What do you do with a tryptophan? On the face of this target, one large, flat, greasy side chain stands up from a helix, and a binder has to cover it well or pay for leaving it exposed. The target is a ComF family protein from Prevotella, possibly a single domain of it, and the binder is a nanobody. Here are the two chains.

Target: MDNSTARLFWGIAKIERCASWIDYESHTSCAKAIYALKYGNRPDIGFALGQLVADEMQPTGFFDGIDCIVPLPLHRKRQRERGYNQSREFALGLCSVLHIDLCDDAVERLRNTKSQASLVHGERSTNIKDAFGVVRPEALNGKHVLMVDDIVTTGATLSECIKAINKDTDARVSVLTIGRAKH

Starting binder: QVQLQESGGGLVQAGGSLRLSCTASGRTSNIEMSGWFRQAPGKDREFVAAISTSGGETDNAGSVKGRFTISRDNAKNTVYLQMNSLKPEDTAVYYCAALVRIGGGVVVYEVYWGQGTQVTVSS

Modelled complex:
């Protein structure tokens, strides 16, 4: 059994459910949609994929009890470059079918403001690390939150975001990604 | 649905050993991975060890490599964590977890957690 998708999520501590819509890499129509989302500057494709994924996965019960959907925040520099967040567009598509609230303002991708302490100890090794912060914990407390991301490789970024949520809130967290990059 | 029951926790002196057990019941045929996590007070829950159901492949966190061994008995739906050379920093609540595959064409996993068992290592 090739369980590479299962291994992606196993290392993410304290989650309730997880899924990757594409657990393979080479099918033509899915691969074309993923390329367009990632490389084609097409937020309309992201929204449509969200709708498709919601339709396919809703019968499985994956979304049962999800109170809000949180797209993985894009770094501010990347947001300026693209003009949109692919994970947010995907989340909006999901929300449109599932009638679940979008929560895109409770979690932020922080510049490494803790790097002041790291800079004292070792400037060149720690000052580039991004971190996540929960800026509106009241929006997440008591809820079952679905984190969504577009394409993952190792899940490290997603794991850091989930750790921040678990540290600062009592939210239950589930995870959905559009696809998994090879390697 | 899957239920997980841990046993084997307790108080042990540094350098000692404990064996944790986790028995799964319910719809266990879809478990793809099982494993152990731990959480010390004030710290994040952290991965300890995992074992795949089909291949018996194991993975251990670096902090316990060489000291902890995960194994399973498929006939009993039970996963074991043998903990040797225990240190005070191994003190934590240990949680059993199972990754259960559900759903049709899209690969969907549910994660089931036990209620935890306390391991305390005294110096």
């Amino acid at each position: 059994m090739d369980n590479s998708t299962a291994r992606l999520f196993w290392g993410i501590a304290k989650i309730e459910r997880c899924a990757s819509w594409i657990d393979y890499e080479s099918h033509t129509s899915c691969a074309k949609a993923i390329y367009a989302l990632k490389y084609g500057n097409r937020p309309d494709i992201g929204f449509a994929l969200g709708q498709l994924v919601a339709d396919e996965m809703q019968p499985t019960g994956f979304f049962d009890g999800i109170d809000c959907i949180v797209p993985l925040p894009l770094h501010r520099k990347r947001q300026r470059e693209r003009g949109y967040n692919q994970s947010r567009e995907f989340a909006l598509g999901l929300c449109s079918v599932l009638h679940i609230d979008l929560c895109d303002d409770a979690v932020e991708r922080l510049r490494n403001t803790k790097s002041q302490a790291s800079l004292v100890h070792g400037e060149r090794s720690t000052n580039i690390k991004d971190a996540f912060g929960v800026v509106r914990p009241e929006a997440l407390n008591g809820k079952h939150v679905l984190m969504v991301d577009d394409i993952v490789t190792t899940g490290a970024t997603l794991s850091e975001c989930i750790k921040a949520i678990n540290k600062d809130t009592d939210a239950r967290v589930s995870v959905l990604t559009i696809g998994r990059a090879k390697h | 649905q899957v239920q997980l029951q841990e046993s084997g926790g307790g108080l042990v002196q540094a350098g000692g050993s404990l064996r944790l057990s986790c028995t799964a019941s319910g719809r266990t045929s879809n478990i793809e991975m099982s494993g152990w996590f731990r959480q010390a007070p004030g710290k994040d829950r952290e991965f300890v060890a995992a074992i795949s159901t089909s291949g018996g492949e194991t993975d251990n966190a670096g902090s316990v490599k060489g000291r902890f061994t995960i194994s399973r008995d498929n006939a009993k739906n039970t996963v074991y964590l043998q903990m040797n050379s225990l240190k005070p920093e191994d003190t934590a609540v240990y949680y059993c977890a199972a990754l259960v595959r559900i759903g049709g064409g899209v690969v969907v996993y549910e994660v089931y957690w036990g209620q935890g068992t306390q391991v305390t290592v005294s110096s």

That side chain is the target's Trp10. In the starting model the binder surrounds it with Met33, Phe37, Phe47, Ala50, Ala97 and Leu99. Nearby, the target offers positive charge at Arg7, Lys14 and Arg17, and a strand edge around Cys18. Binder residues are counted straight along the chain, not by an antibody numbering scheme.

Nobody has made or tested any of these binders: the structures are computed models, and every effect on binding is a prediction. Each candidate changes the best design so far, which we call the reference. A candidate predicted to bind better becomes the new reference; otherwise the reference stays.

## Tyrosine 109 to serine

How would you rate p.Tyr109Ser, in CDR3, as a modification to the binder's binding? Harmful, most likely, and by a large margin in the prediction. The reference stays as it is.

In the reference, Tyr109 lies against the target's Ala6 and Cys18, while its backbone hydrogen-bonds with the backbone of Cys18. With serine, the model no longer places this residue with confidence. A plausible reason is size: serine is too small to replace the surface a tyrosine ring provides.

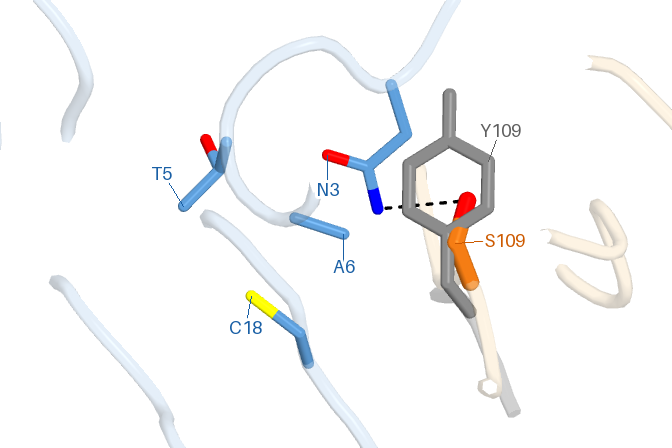
Close-up of p.Tyr109Ser, with the old side chain in gray, the new one in orange, and the target's Asn3, Thr5, Ala6 and Cys18 in blue. Throughout, dashed lines are the polar contacts of just the one model drawn; some don't hold up in repeat predictions, and the text doesn't count them.

## Glutamate 110 to glutamine

What does p.Glu110Gln, next door in CDR3, do to binding? It is predicted to strengthen it, and this candidate becomes the reference.

Glu110 forms a salt bridge with the target's Arg17, so the mutation gives up an attraction between opposite charges. In return, the Gln110 side chain hydrogen-bonds to the backbone of Glu16 and still rests on Arg17. Perhaps the neutral, polar amide suits this spot, beside both a negative and a positive residue, better than a full charge does.

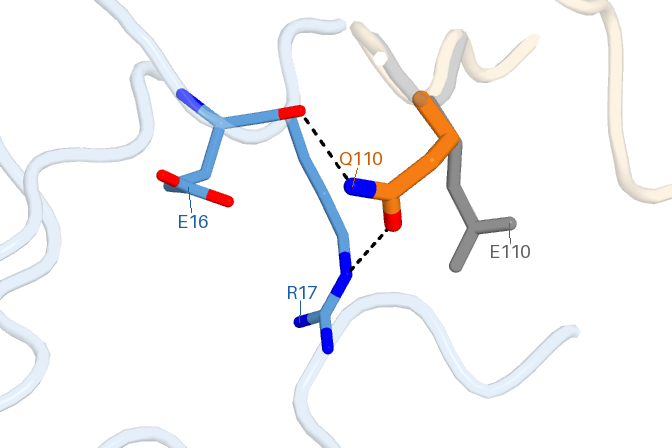
Close-up of p.Glu110Gln with the target's Glu16 and Arg17.

## Serine 52 to aspartate

How does p.Ser52Asp, in CDR2, alter the interaction between binder and target? It leaves it essentially unaltered, by the prediction, and the reference is kept.

Ser52 has no steady contact with the target. Asp52 gains two: a hydrogen bond to Asn3 and a salt bridge with Arg7. Why does that not help? The contacts don't say. One possibility is that the cost of stripping water from the charged groups cancels the gain.

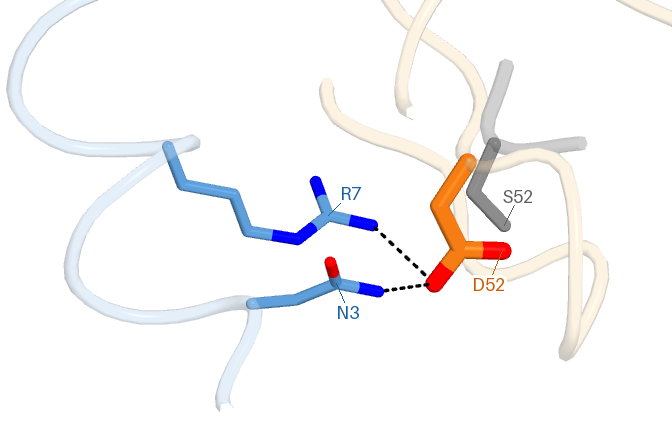
Close-up of p.Ser52Asp with the target's Asn3 and Arg7.

## Serine 34 to valine

Is p.Ser34Val, in CDR1, harmful or helpful? Harmful, apparently: predicted binding is worse, and the reference does not change.

Residue 34 only grazes Trp10, as serine or as valine. The differences lie elsewhere. Phe37 now reaches Gly11 and Tyr109 reaches Asn3, but Tyr109 leaves Thr5, and Glu57 loses its salt bridge with Arg7. The harm is therefore probably indirect, with a greasier side chain at 34 disturbing its neighbors more than it touches the target.

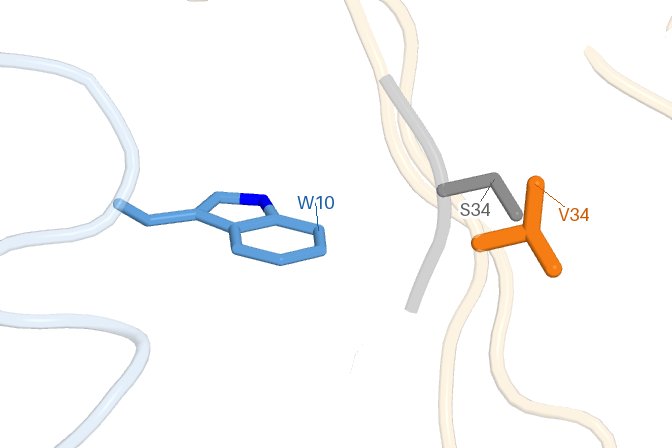
Close-up of p.Ser34Val with the target's Trp10.

## Leucine 99 to tryptophan

Suppose you are working through a panel of designs: does p.Leu99Trp, in CDR3, make the binder stick better to the target? Yes, the prediction is that it improves binding, and the candidate becomes the reference.

Leu99 packs against Ala6 and Trp10. Trp99 makes only light contact with Phe9, Trp10 and Cys18, which looks like a poor trade on paper. Around it, Asp59 comes to rest on Trp10 while Phe37 moves off it. The contacts alone don't account for the gain, though a broad aromatic side chain is a reasonable partner for a target tryptophan.

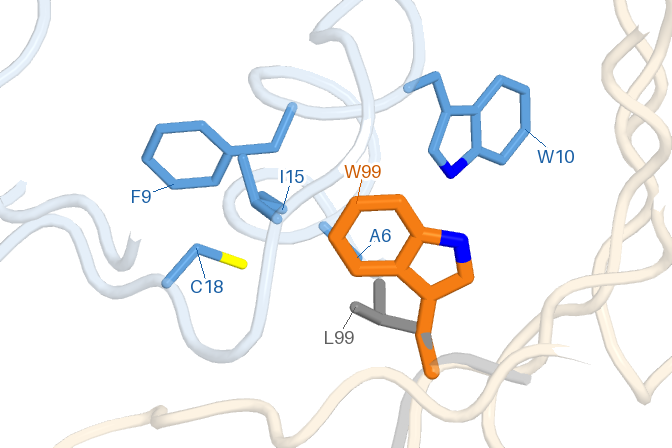
Close-up of p.Leu99Trp with the target's Ala6, Phe9, Trp10, Ile15 and Cys18.

## Serine 52 to aspartate, beside tryptophan 99

Does p.Ser52Asp improve binding now that Trp99 is in place, or is it a liability? This time it is predicted to improve binding, and the reference moves on with Asp52 aboard.

Ser52 just brushes Asn3; Asp52 hydrogen-bonds to it. No salt bridge with Arg7 appears here. Phe37 also gains Ile12, and Glu57 settles on Arg7, while Tyr109 loses Thr5. The same mutation was neutral before Trp99 arrived, so its value seems to depend on its surroundings, and the salt bridge does not appear to be what decides it.

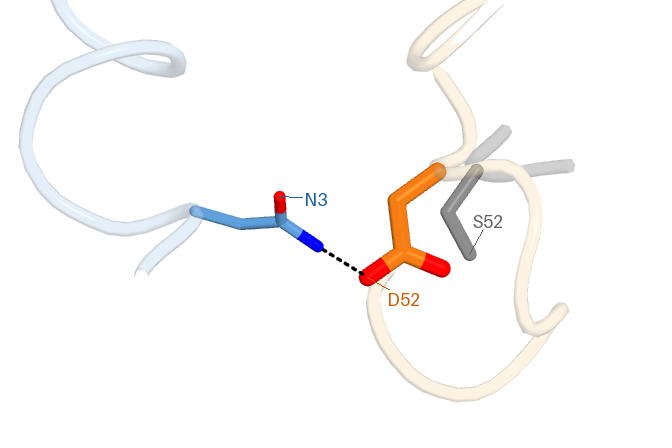
Close-up of p.Ser52Asp, in the Trp99 background, with the target's Asn3.

## Glutamine 110 to glutamate

What if we put the original residue back: how does p.Gln110Glu rate? Harmful, most likely. Binding is predicted to worsen, and the reference keeps Gln110.

Glu110 still lies on Arg17, but the side-chain hydrogen bond to the backbone of Glu16 is gone, and Phe37 leaves Ile12. No salt bridge with Arg17 returns to compensate. The result mirrors the earlier exchange, which supports the idea that a neutral amide fits better here than a negative charge.

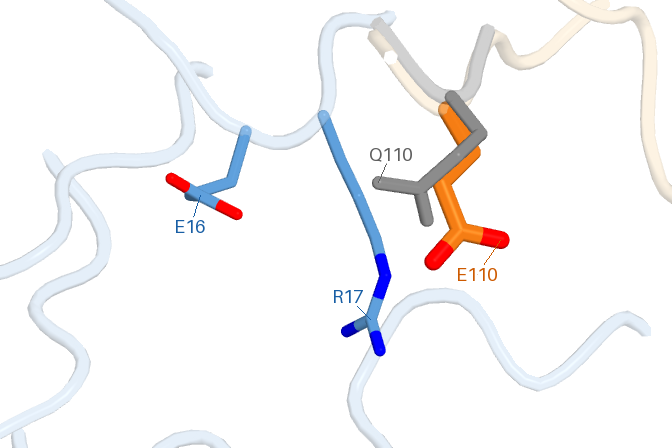
Close-up of p.Gln110Glu with the target's Glu16 and Arg17.

## Tryptophan 99 to isoleucine

What does p.Trp99Ile do to binding? It is predicted to weaken it severely, so Trp99 stays in the reference.

Count contacts and you might guess otherwise. Trp99 packs on Trp10; Ile99 packs on both Trp10 and Ala6, and Phe37 and Ala97 join in on Trp10, with Glu32 reaching Asn3. Against that, Phe37 gives up Ile12 and Ala13, and Arg45 gives up Ala13. The likeliest reading is that a small aliphatic side chain cannot replace the aromatic surface that tryptophan offers Trp10.

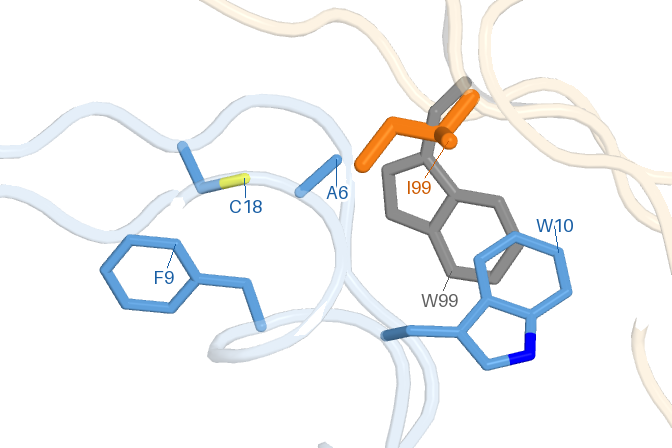
Close-up of p.Trp99Ile with the target's Ala6, Phe9, Trp10 and Cys18.

## Aspartate 59 to serine

How does p.Asp59Ser, in CDR2, change the interaction? The prediction is that it is diminished, and the reference is unchanged.

Both aspartate and serine rest on Trp10, so the direct contact survives. Asp52 even gains a salt bridge with Arg7. But Trp99 no longer packs on Trp10, and Arg45 loses Ala13. The loosened pairing of Trp99 with Trp10 may be what costs the candidate.

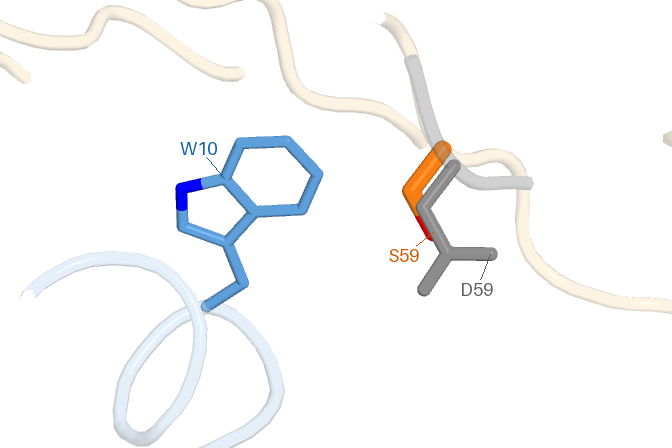
Close-up of p.Asp59Ser with the target's Trp10.

## Methionine 33 to isoleucine

Is p.Met33Ile, in CDR1, harmful or helpful? Harmful, apparently; predicted binding is worse, and methionine remains in the reference.

Both side chains pack on Ala6 and Trp10, and the one listed loss is distant: Trp113 leaves Ala13. Greasiness is preserved, so shape is the natural suspect. Methionine is long and flexible, isoleucine shorter and branched, and it may fill the space less well.

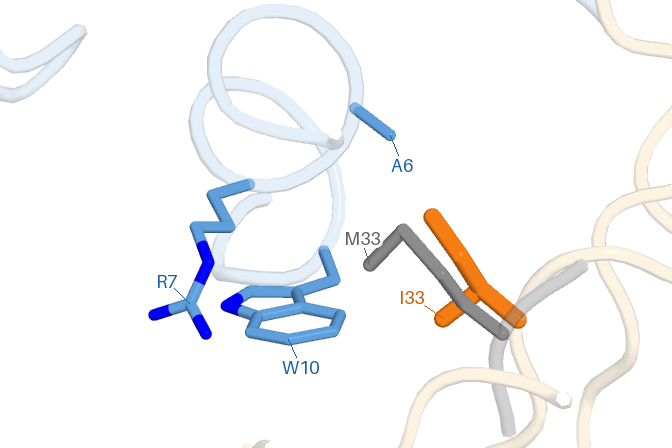
Close-up of p.Met33Ile with the target's Ala6, Arg7 and Trp10.

## Tyrosine 109 to leucine

Still going through that panel, would you expect p.Tyr109Leu to make the binder stick better? No, it is predicted to make binding worse, and Tyr109 is retained.

Leu109 keeps Ala6, Cys18 and the backbone pairing with Cys18, and adds Thr5; Trp99 also gains Ala6. Yet Phe37 leaves Ile12, Val108 leaves Ala19 and Trp113 leaves Ala13. Leucine is greasy but lacks the aromatic ring, and that may be what this position misses.

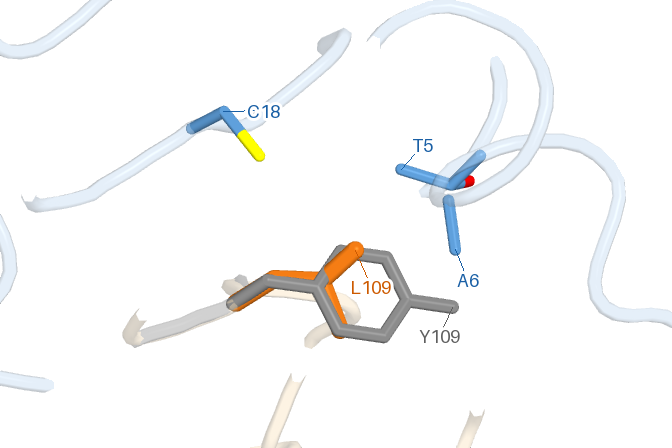
Close-up of p.Tyr109Leu with the target's Thr5, Ala6 and Cys18.

## Glutamate 32 to leucine

Does p.Glu32Leu, in CDR1, improve binding, or is it a liability? A liability, by the prediction, so the reference holds on to Glu32.

Either residue packs on Met1. Elsewhere, Asp59 gains a hydrogen bond to Trp10, while Glu57 comes off Arg7 and Trp113 off Ala13. Leucine should suit a methionine, so the direct contact does not explain the loss; giving up a negative charge near a positively charged site might.

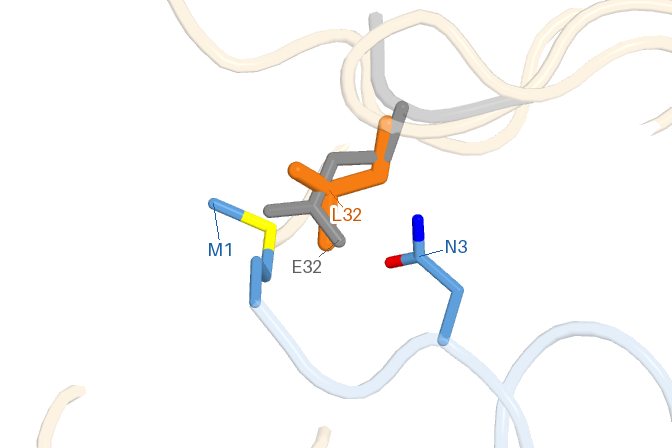
Close-up of p.Glu32Leu with the target's Met1 and Asn3.

## Valine 106 to leucine

How would you rate p.Val106Leu, in CDR3? Beneficial, most likely: predicted binding improves, and the candidate becomes the reference.

Val106 packs on Met57, and Leu106 packs on its neighbor Glu56 instead. Swapping a greasy partner for a charged one is not an obvious gain. Perhaps the slightly larger side chain simply covers more of the helix.

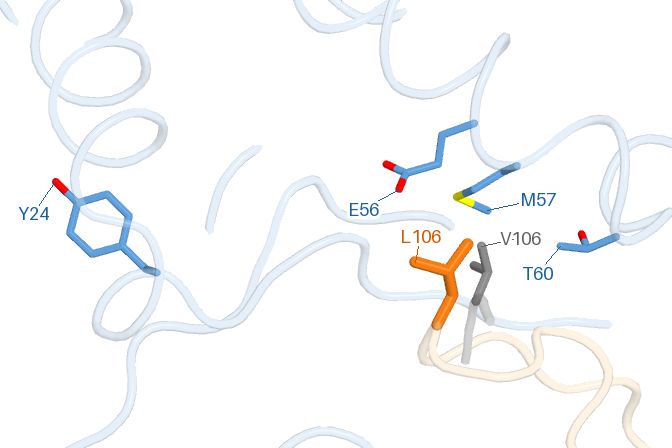
Close-up of p.Val106Leu with the target's Tyr24, Glu56, Met57 and Thr60.

## Glutamate 32 to leucine, beside leucine 106

What does p.Glu32Leu do to binding once Leu106 is present? It is predicted to weaken it again, this time by a large margin, and Glu32 stays.

Here Leu32 loses even the contact with Met1 and touches nothing steadily. The direction agrees with the earlier attempt, and again the lost negative charge is a possible cause.

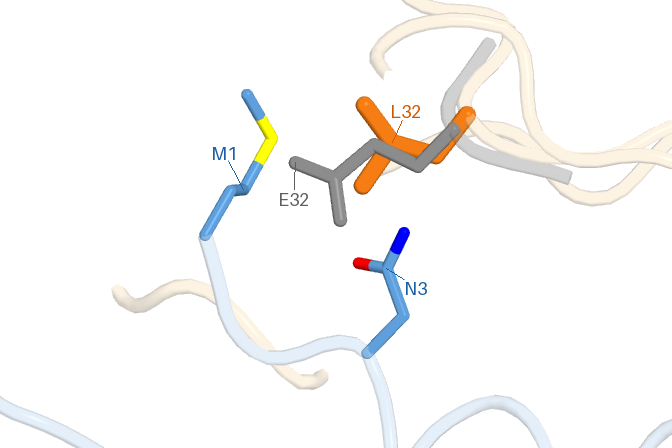
Close-up of p.Glu32Leu, in the Leu106 background, with the target's Met1 and Asn3.

## Glutamate 57 to aspartate

How does p.Glu57Asp, in CDR2, alter the interaction? It is expected to diminish it, and the reference stands.

Glu57 packs on Arg7, whereas Asp57 scarcely reaches it. The charge is the same but the side chain is shorter, so reach is the likely issue.

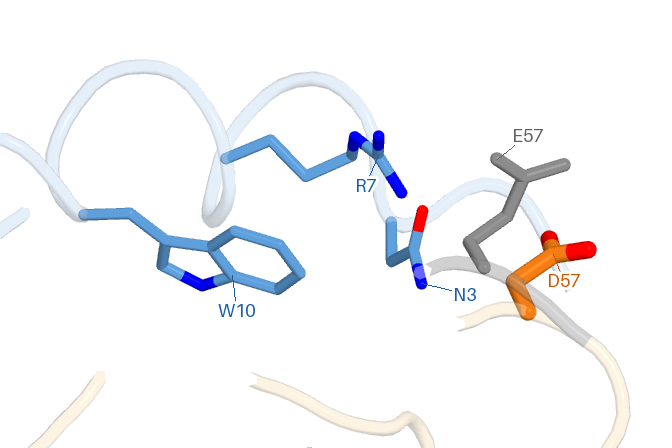
Close-up of p.Glu57Asp with the target's Asn3, Arg7 and Trp10.

## What this target wants

The best design overall is the reference we now hold, p.Ser52Asp/p.Leu99Trp/p.Val106Leu/p.Glu110Gln, predicted to bind far better than the start.

Best design: QVQLQESGGGLVQAGGSLRLSCTASGRTSNIEMSGWFRQAPGKDREFVAAIDTSGGETDNAGSVKGRFTISRDNAKNTVYLQMNSLKPEDTAVYYCAAWVRIGGGLVVYQVYWGQGTQVTVSS

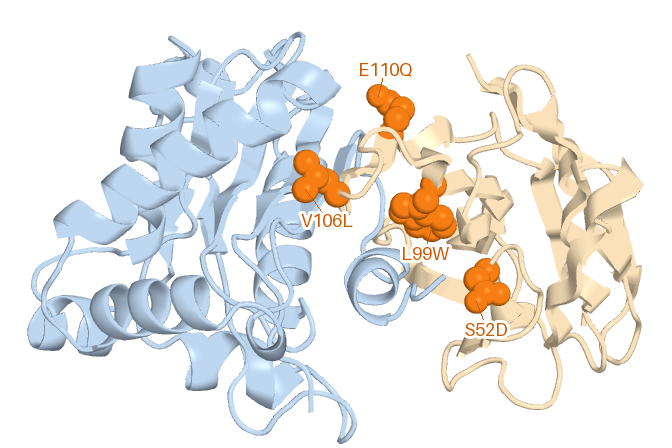
The whole complex, target in pale blue and binder in pale orange, with the side chains that differ from the start shown as orange spheres.

So what do the predictions favor? Above all, covering Trp10. Position 99 wants a large aromatic: tryptophan beats both leucine and isoleucine. Met33 beside it seems to want length and flexibility, and isoleucine falls short. Position 109, against Ala6 and Cys18, favors tyrosine; leucine is worse, and serine much worse.

At the polar edge, position 110 favors a neutral amide that can bond to the backbone of Glu16, in both directions of the exchange. Position 57 wants a negative side chain long enough to reach Arg7, and position 32 favors glutamate over leucine. Asp59 is better kept than cut to serine. Aspartate at 52 helps only alongside Trp99, and since it has no steady contact in the best model, its role remains uncertain. Leucine at 106 is favored over valine, for reasons the contacts leave open.

What should you avoid? Shrinking the aromatics, adding grease at 34 or 32, and trusting a salt bridge or a longer list of contacts to mean tighter binding. Several candidates here gain contacts and are still predicted to bind worse.